The binder covered a surface of the target formed by a helix and the exposed edge of a neighbouring strand, with hydrophobic side chains flanked by charged ones. The target was a DUF4160 domain-containing protein from Acidobacteriota, possibly one domain of it, and the binder was a nanobody.

Target sequence: MPTIWRSGGFRFVIWPDDHTPPHIHVVRGDRVVAVVNLAVDGHPISIRVNYGMKRQEMAFALAVVGENNDLFTREWVKIHGKW

Starting nanobody: EVQLLESGGGLVQAGDSLRLSCAASGRLNSDRVDGWFRQAPGKEREFVAAIDYIDGSTYYADSVKGRFTISRDNAKNTVYLQMNSLKPEDTAIYYCAAIEFYSRGGTPEYDVSIYWGQGTQVTVSS

This is the structural model for those sequences.
């Protein structure tokens, strides 16, 4: 629901009624196209689920998450209180 | 450690062509996507083009389709971006990236490693 970032036709969304580990829903149009776990506690970014994007398409979304991981983690904490 | 080094940037005129190279040193996972991104002054870094290392599938931003071509030379461990019909709007620092995927085994999840080059400036004058 709350979009925290927009880039390249994607929206990056954190849902308020969701659970750890910290993650981002990647949305294109009206559709969630991937769920990406944020890099926290020394763990790298990971793909939780891909709903049919080709890897080369998904590379853009992963680059955006990587560039903005600290911001997205802070927004997660604002919404959920911790991770 | 993996290092990516871009080269081939410069100052050109609108309508010109330019080819960027991205040489990788160190060992990269073959399960990866290589790509080009760019960042104009005062703007976000944006996607340009990507190529899947395994099957060679490509993907382009709408703004560059038909003008830019991404390709690979596996023997040289180098990714190229051929930029034709350049416009002033293409002026930016161009970054190459390698996005590696690692299976967690027994799950559908993948760990991801992202490597960036230092960037090379492309300036297109009218």
């Amino acid at each position: 629901m709350p979009t925290i970032w927009r880039s390249g036709g994607f929206r990056f969304v954190i849902w308020p009624d969701d659970h750890t580990p910290p993650h981002i829903h990647v949305v294109r149009g009206d559709r969630v196209v991937a769920v990406v776990n944020l890099a926290v506690d020394g763990h790298p970014i990971s793909i939780r689920v891909n709903y049919g994007m080709k890897r080369q398409e998904m590379a853009f979304a992963l680059a955006v998450v990587g560039e903005n991981n600290d911001l997205f983690t802070r927004e997660w904490v604002k919404i959920h209180g911790k991770w | 450690e993996v290092q990516l080094l871009e080269s081939g940037g410069g100052l050109v005129q609108a309508g010109d062509s330019l080819r960027l190279s991205c040489a990788a040193s160190g060992r990269l996972n073959s399960d990866r996507v290589d790509g080009w991104f760019r960042q104009a002054p005062g703007k976000e870094r944006e996607f340009v083009a990507a190529i899947d290392y395994i099957d060679g599938s490509t993907y382009y931003a709408d703004s560059v389709k038909g003008r830019f071509t991404i390709s690979r030379d596996n023997a040289k461990n180098t990714v190229y971006l051929q930029m034709n019909s350049l416009k002033p709007e293409d002026t930016a620092i161009y970054y190459c990236a390698a996005i590696e995927f690692y299976s967690r085994g027994g799950t559908p999840e993948y760990d991801v490693s992202i490597y960036w080059g230092q960037g090379t400036q492309v300036t297109v004058s009218s």

Numbering runs sequentially along each chain, not by an antibody scheme. All structures and outcomes here were computed, and binding was never measured.

At the start, the nanobody's CDR3 loop lay along target Ile45 to Arg48, while CDR1, CDR2 and framework residues met the helix from Arg55 to Glu67. Each design was built on and compared with the template, the best sequence so far.

## Design 1: position 58

Changing threonine 58 to serine in CDR2 left the modelled interaction about as strong. Both residues only grazed target Gln56, and new hydrogen bonds from binder Arg32 and Ser57 brought no clear benefit. The template was kept.

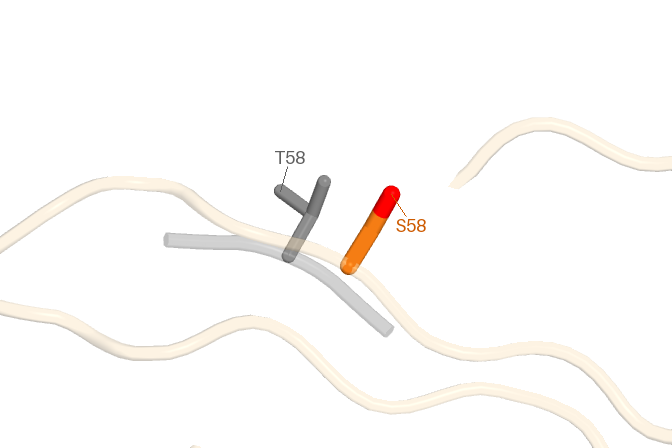
Threonine 58 to serine, with the old side chain gray and the new one orange; target residues, blue in close-ups, are too distant to appear here. Throughout, dashed lines are the polar contacts of just the one model drawn; the description keeps to bonds found in a majority of the models.

## Design 2: positions 57, 99 and 101

Serine 57 to asparagine, isoleucine 99 to glutamate and phenylalanine 101 to tyrosine made the predicted interaction far weaker, with no reliable pose. In CDR3, Ile99 had rested on target Ala59, and Phe101 on Ile47, Arg55 and Leu62. Polar groups may suit this greasy patch poorly, though no substitution was isolated.

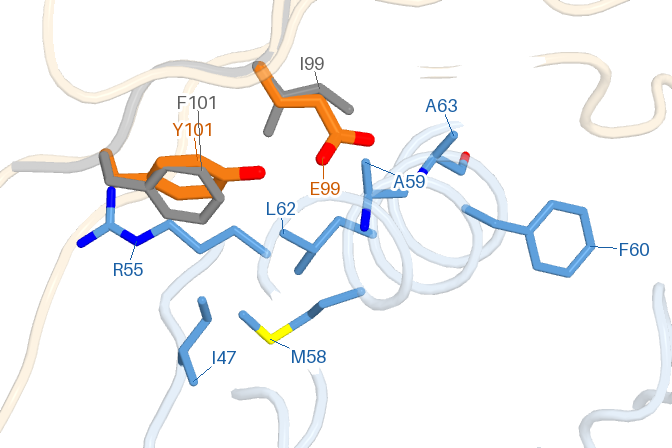
Phenylalanine 101 to tyrosine and isoleucine 99 to glutamate, laid onto the template's pose near target Ile47, Ala59 and Leu62.

## Design 3: positions 33, 111 and 112

With valine 33 to tyrosine, aspartate 111 to glycine and valine 112 to isoleucine, the modelled interaction weakened sharply and the binder could not be placed confidently. Val33 had fitted against the target helix, Asp111 against Pro44, and Val112 against Ile45, Ile47 and Leu62. Crowding or a looser CDR3 could be responsible.

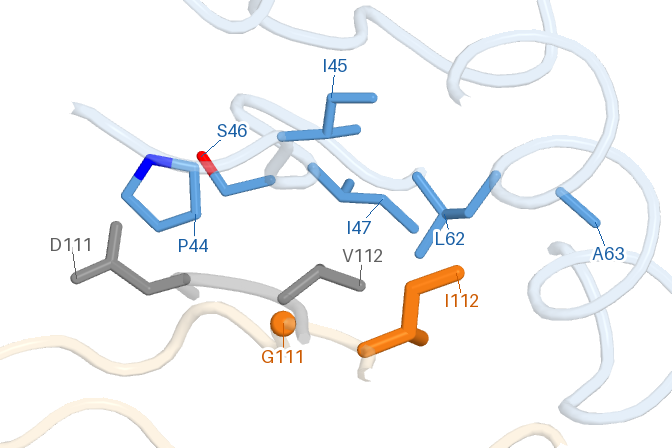
Valine 112 to isoleucine and aspartate 111 to glycine, with target Pro44, Ile45, Ile47 and Leu62.

## Design 4: position 52

Substituting CDR2's aspartate 52 to tyrosine strengthened the modelled interaction. The aspartate had hardly reached target Arg55, whereas the ring lay against it, a favourable arrangement for arginine's flat, charged end. Binder Tyr110 also engaged Arg55 and Phe101 reached target Met58, while Asp111 left Pro44. This became the template.

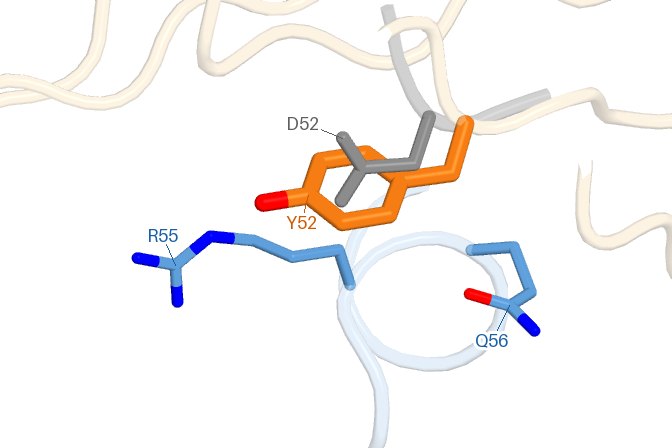
Aspartate 52 to tyrosine, beside target Arg55 and Gln56.

## Design 5: positions 101, 104 and 110

Phenylalanine 101 to leucine, arginine 104 to glutamate and tyrosine 110 to asparagine gave a much weaker predicted interaction and an uncertain pose. Arg104 had been marginal, but both rings had touched target Ile47 and Arg55. Losing them together plausibly undermined CDR3's hold.

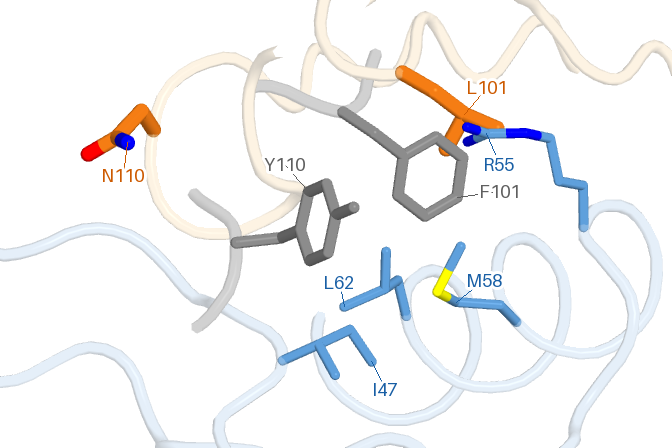
Phenylalanine 101 to leucine and tyrosine 110 to asparagine, with target Ile47, Arg55, Met58 and Leu62.

## Design 6: positions 52, 99 and 101

The modelled interaction became far weaker after tyrosine 52 to leucine, isoleucine 99 to proline and phenylalanine 101 to tyrosine. No dependable pose emerged. The design removed a ring from target Arg55, constrained the backbone beside Ala59 and added a hydroxyl near hydrophobic residues, any of which might have mattered.

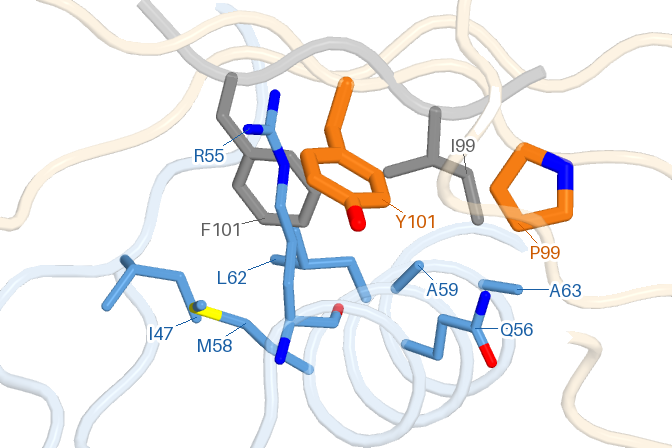
Phenylalanine 101 to tyrosine and isoleucine 99 to proline, near target Ile47, Arg55, Ala59 and Leu62.

## Design 7: positions 52, 110 and 111

Tyrosine 52 to aspartate, tyrosine 110 to asparagine and aspartate 111 to glycine weakened the predicted interaction. Asp52 formed a salt bridge with target Arg55, but Asn110 lost the tyrosine's contacts with that residue and its backbone hydrogen bond to Ile47. Position 111 stayed peripheral. The bridge apparently could not offset the losses.

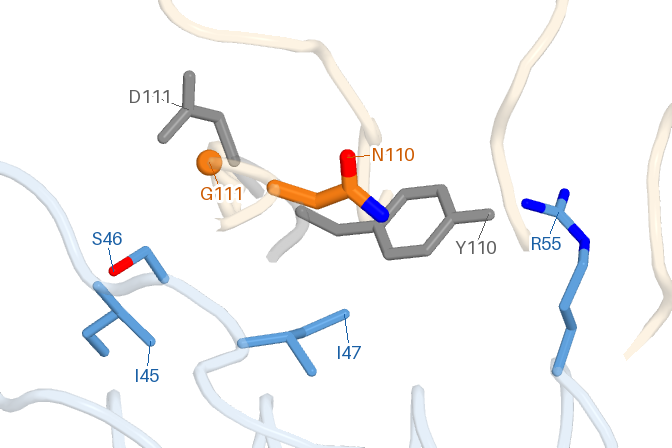
Tyrosine 110 to asparagine and aspartate 111 to glycine, with target Ile45, Ser46, Ile47 and Arg55.

## Design 8: position 110

Tyrosine 110 to phenylalanine made the modelled interaction weaker. The backbone bond to target Ile47 and the packing on Arg55 survived, but the hydrogen bond to Arg55 and the packing on Ile47 disappeared. This suggested that an oxygen able to accept a bond from the arginine was useful here.

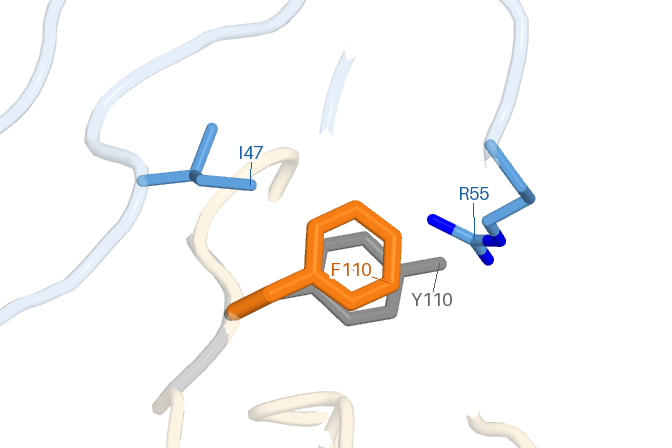
Tyrosine 110 to phenylalanine, beside target Ile47 and Arg55.

## Design 9: position 110

A stronger modelled interaction followed from tyrosine 110 to glutamate. The glutamate kept the backbone bond and packing with target Ile47 and replaced the hydrogen bond to Arg55 with a salt bridge. Binder Phe101 also reached target Ala59. Charge pairing seemed more valuable here than a ring, and Glu110 joined Tyr52 in the template.

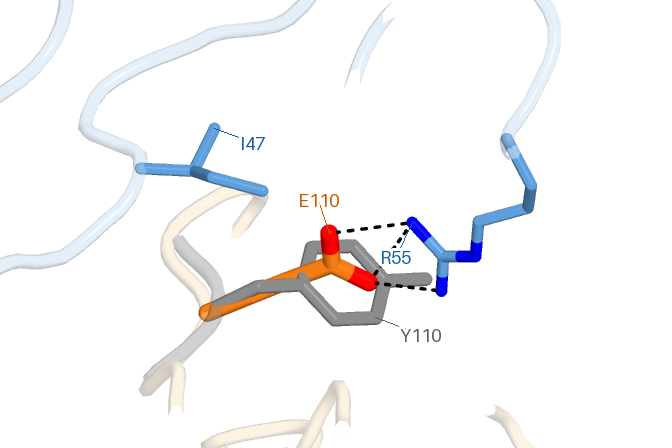
Tyrosine 110 to glutamate, beside target Ile47 and Arg55.

## Design 10: position 59

Tyrosine 59 to phenylalanine in CDR2 left the predicted interaction essentially unchanged. Either ring lay against target Gln56 and Glu57, so the hydroxyl appeared dispensable. The template retained tyrosine.

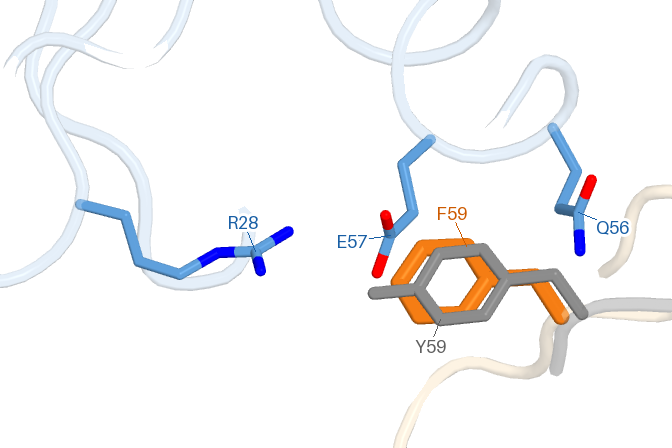
Tyrosine 59 to phenylalanine, with target Arg28, Gln56 and Glu57.

## Design 11: position 33

Valine 33 to lysine in CDR1 greatly weakened the modelled interaction, leaving no trustworthy pose. Valine had nestled against target Arg55, Gln56 and Ala59. A long, positive side chain probably fitted badly there and may have been repelled by Arg55 and nearby Lys54.

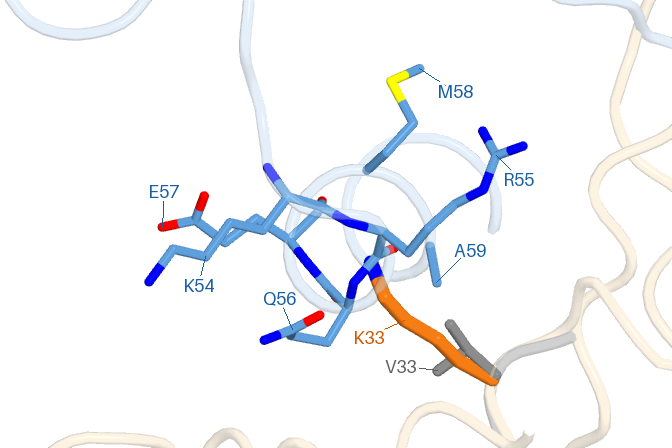
Valine 33 to lysine, laid onto the template's pose near target Lys54, Arg55, Gln56 and Ala59.

## Design 12: position 33

The predicted interaction was weaker with valine 33 to glutamine. Glutamine still touched target Gln56 and Ala59 but lost Arg55, and a new hydrogen bond from binder Ser57 to target Gln56 did not compensate. Even without a charge, a longer polar residue seemed less suitable than compact valine.

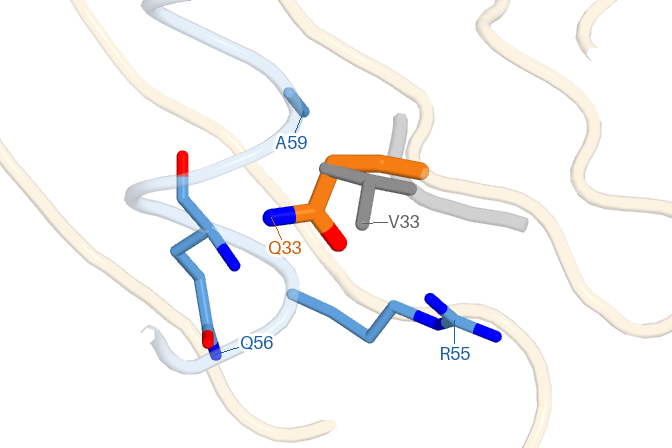
Valine 33 to glutamine, with target Arg55, Gln56 and Ala59.

## Design 13: positions 57, 59 and 99

Together, serine 57 to aspartate, tyrosine 59 to leucine and isoleucine 99 to valine strengthened the modelled interaction. Where serine had only brushed target Gln56, aspartate packed against it, hydrogen-bonded to it and formed a salt bridge with Lys54. Leu59 and Val99 preserved their predecessors' contacts, and binder Val112 gained packing on target Ile45. The new charge pair was a plausible contributor, but was never tested alone. All three substitutions entered the template.

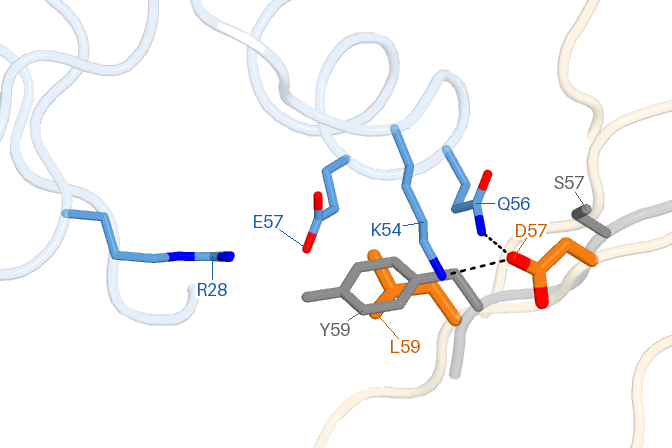
Tyrosine 59 to leucine and serine 57 to aspartate, with target Arg28, Lys54, Gln56 and Glu57.

## Design 14: position 111

Aspartate 111 to histidine weakened the predicted interaction. Histidine packed on target Pro44 and Ser46, where aspartate had made little contact, and binder Val112 gained a backbone bond to Ile45. However, Val112 lost target Ile47 and binder Glu109 lost Arg48. CDR3 may have shifted unfavourably along the strand, and the substitution was dropped.

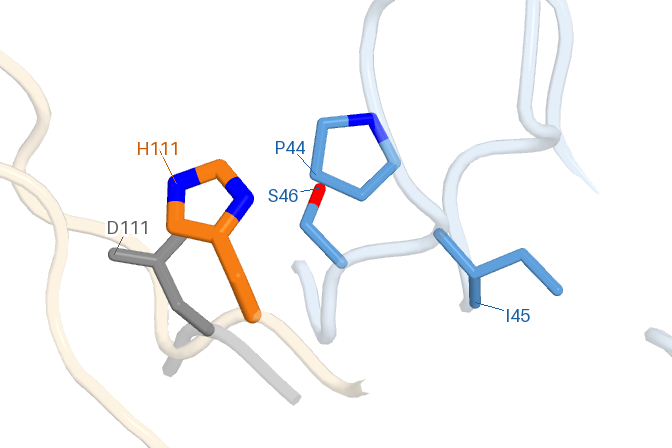
Aspartate 111 to histidine, beside target Pro44, Ile45 and Ser46.

## Design 15: position 31

After aspartate 31 to phenylalanine in CDR1, the modelled interaction was far weaker and the pose unreliable. Aspartate had formed a salt bridge with target Arg55, which a bulky, uncharged ring could not reproduce.

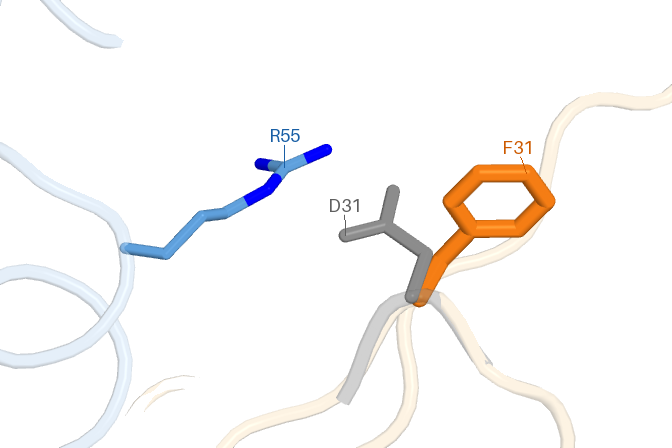
Aspartate 31 to phenylalanine, laid onto the template's pose beside target Arg55.

## Design 16: position 58

Threonine 58 to arginine made little difference to the predicted interaction. Arginine, like threonine, scarcely met target Gln56, and framework Trp116 lost its packing on target Glu67 without evident cost. Threonine stayed.

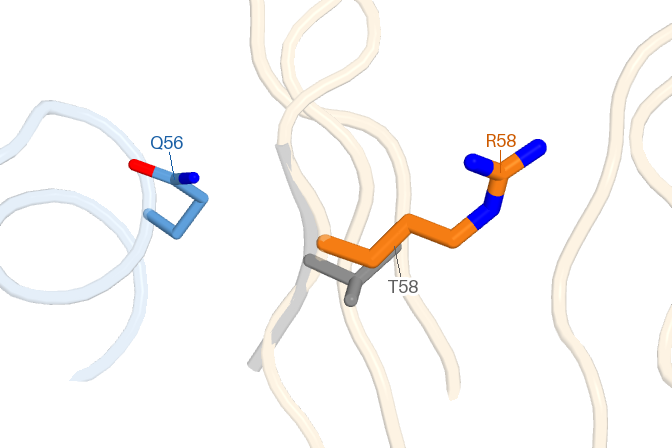
Threonine 58 to arginine, near target Gln56.

## Design 17: position 31

With aspartate 31 to glutamate, the modelled interaction held steady. The salt bridge to target Arg55 persisted, suggesting that charge mattered more than exact length. The template kept aspartate.

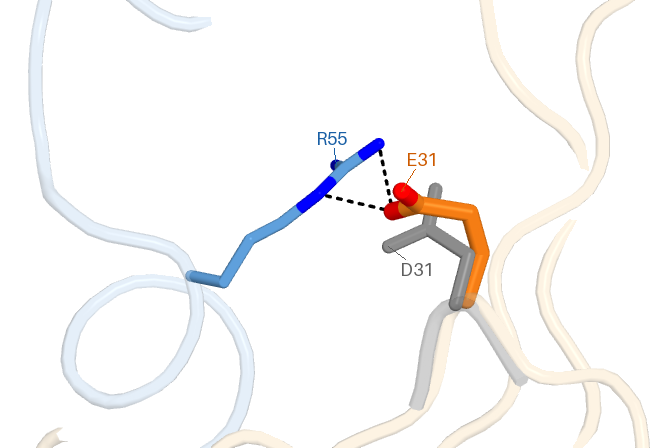
Aspartate 31 to glutamate, beside target Arg55.

## What the predictions favor

Design 13 was the best overall, carrying Tyr52, Asp57, Leu59, Val99 and Glu110. Its modelled interaction was far stronger than the starting nanobody's, and its interface was confidently predicted.

Final nanobody: EVQLLESGGGLVQAGDSLRLSCAASGRLNSDRVDGWFRQAPGKEREFVAAIYYIDGDTLYADSVKGRFTISRDNAKNTVYLQMNSLKPEDTAIYYCAAVEFYSRGGTPEEDVSIYWGQGTQVTVSS

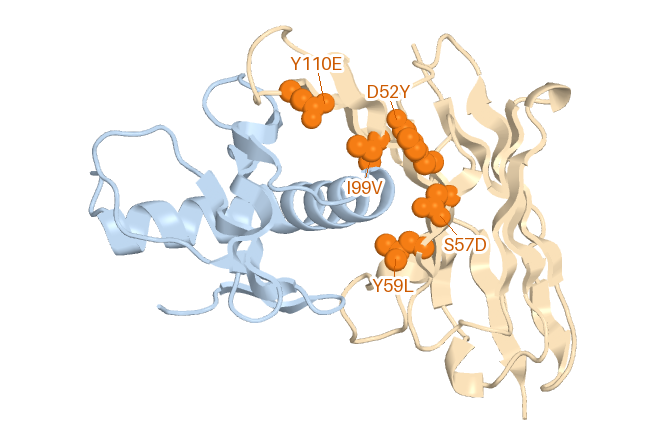
The final complex, with the target pale blue, the binder pale orange and side chains that differ from the start as orange spheres.

The predictions favored surrounding target Arg55 with acids at binder positions 31 and 110, a tyrosine at 52 and a compact valine at 33. Binder Asp57 complemented target Lys54 and Gln56, although its benefit was seen only in combination.

The hydrophobic patch of target Ile45, Ile47, Met58, Ala59 and Leu62 was covered by nonpolar binder residues Val99, Phe101, Val112 and Ile114, with the backbone of 110 bonded to the strand. Framework Phe37, Phe47, Arg45 and Trp116 covered target Phe60, Ala63 and Glu67, but were never varied. Binder position 58 was tolerant, and 59 needed no hydroxyl.

The predictions argued against long polar or positive residues at binder position 33, phenylalanine at 31 or 110, and histidine at 111. Every design that replaced Phe101 fared far worse, always alongside other substitutions, so keeping it is the cautious choice.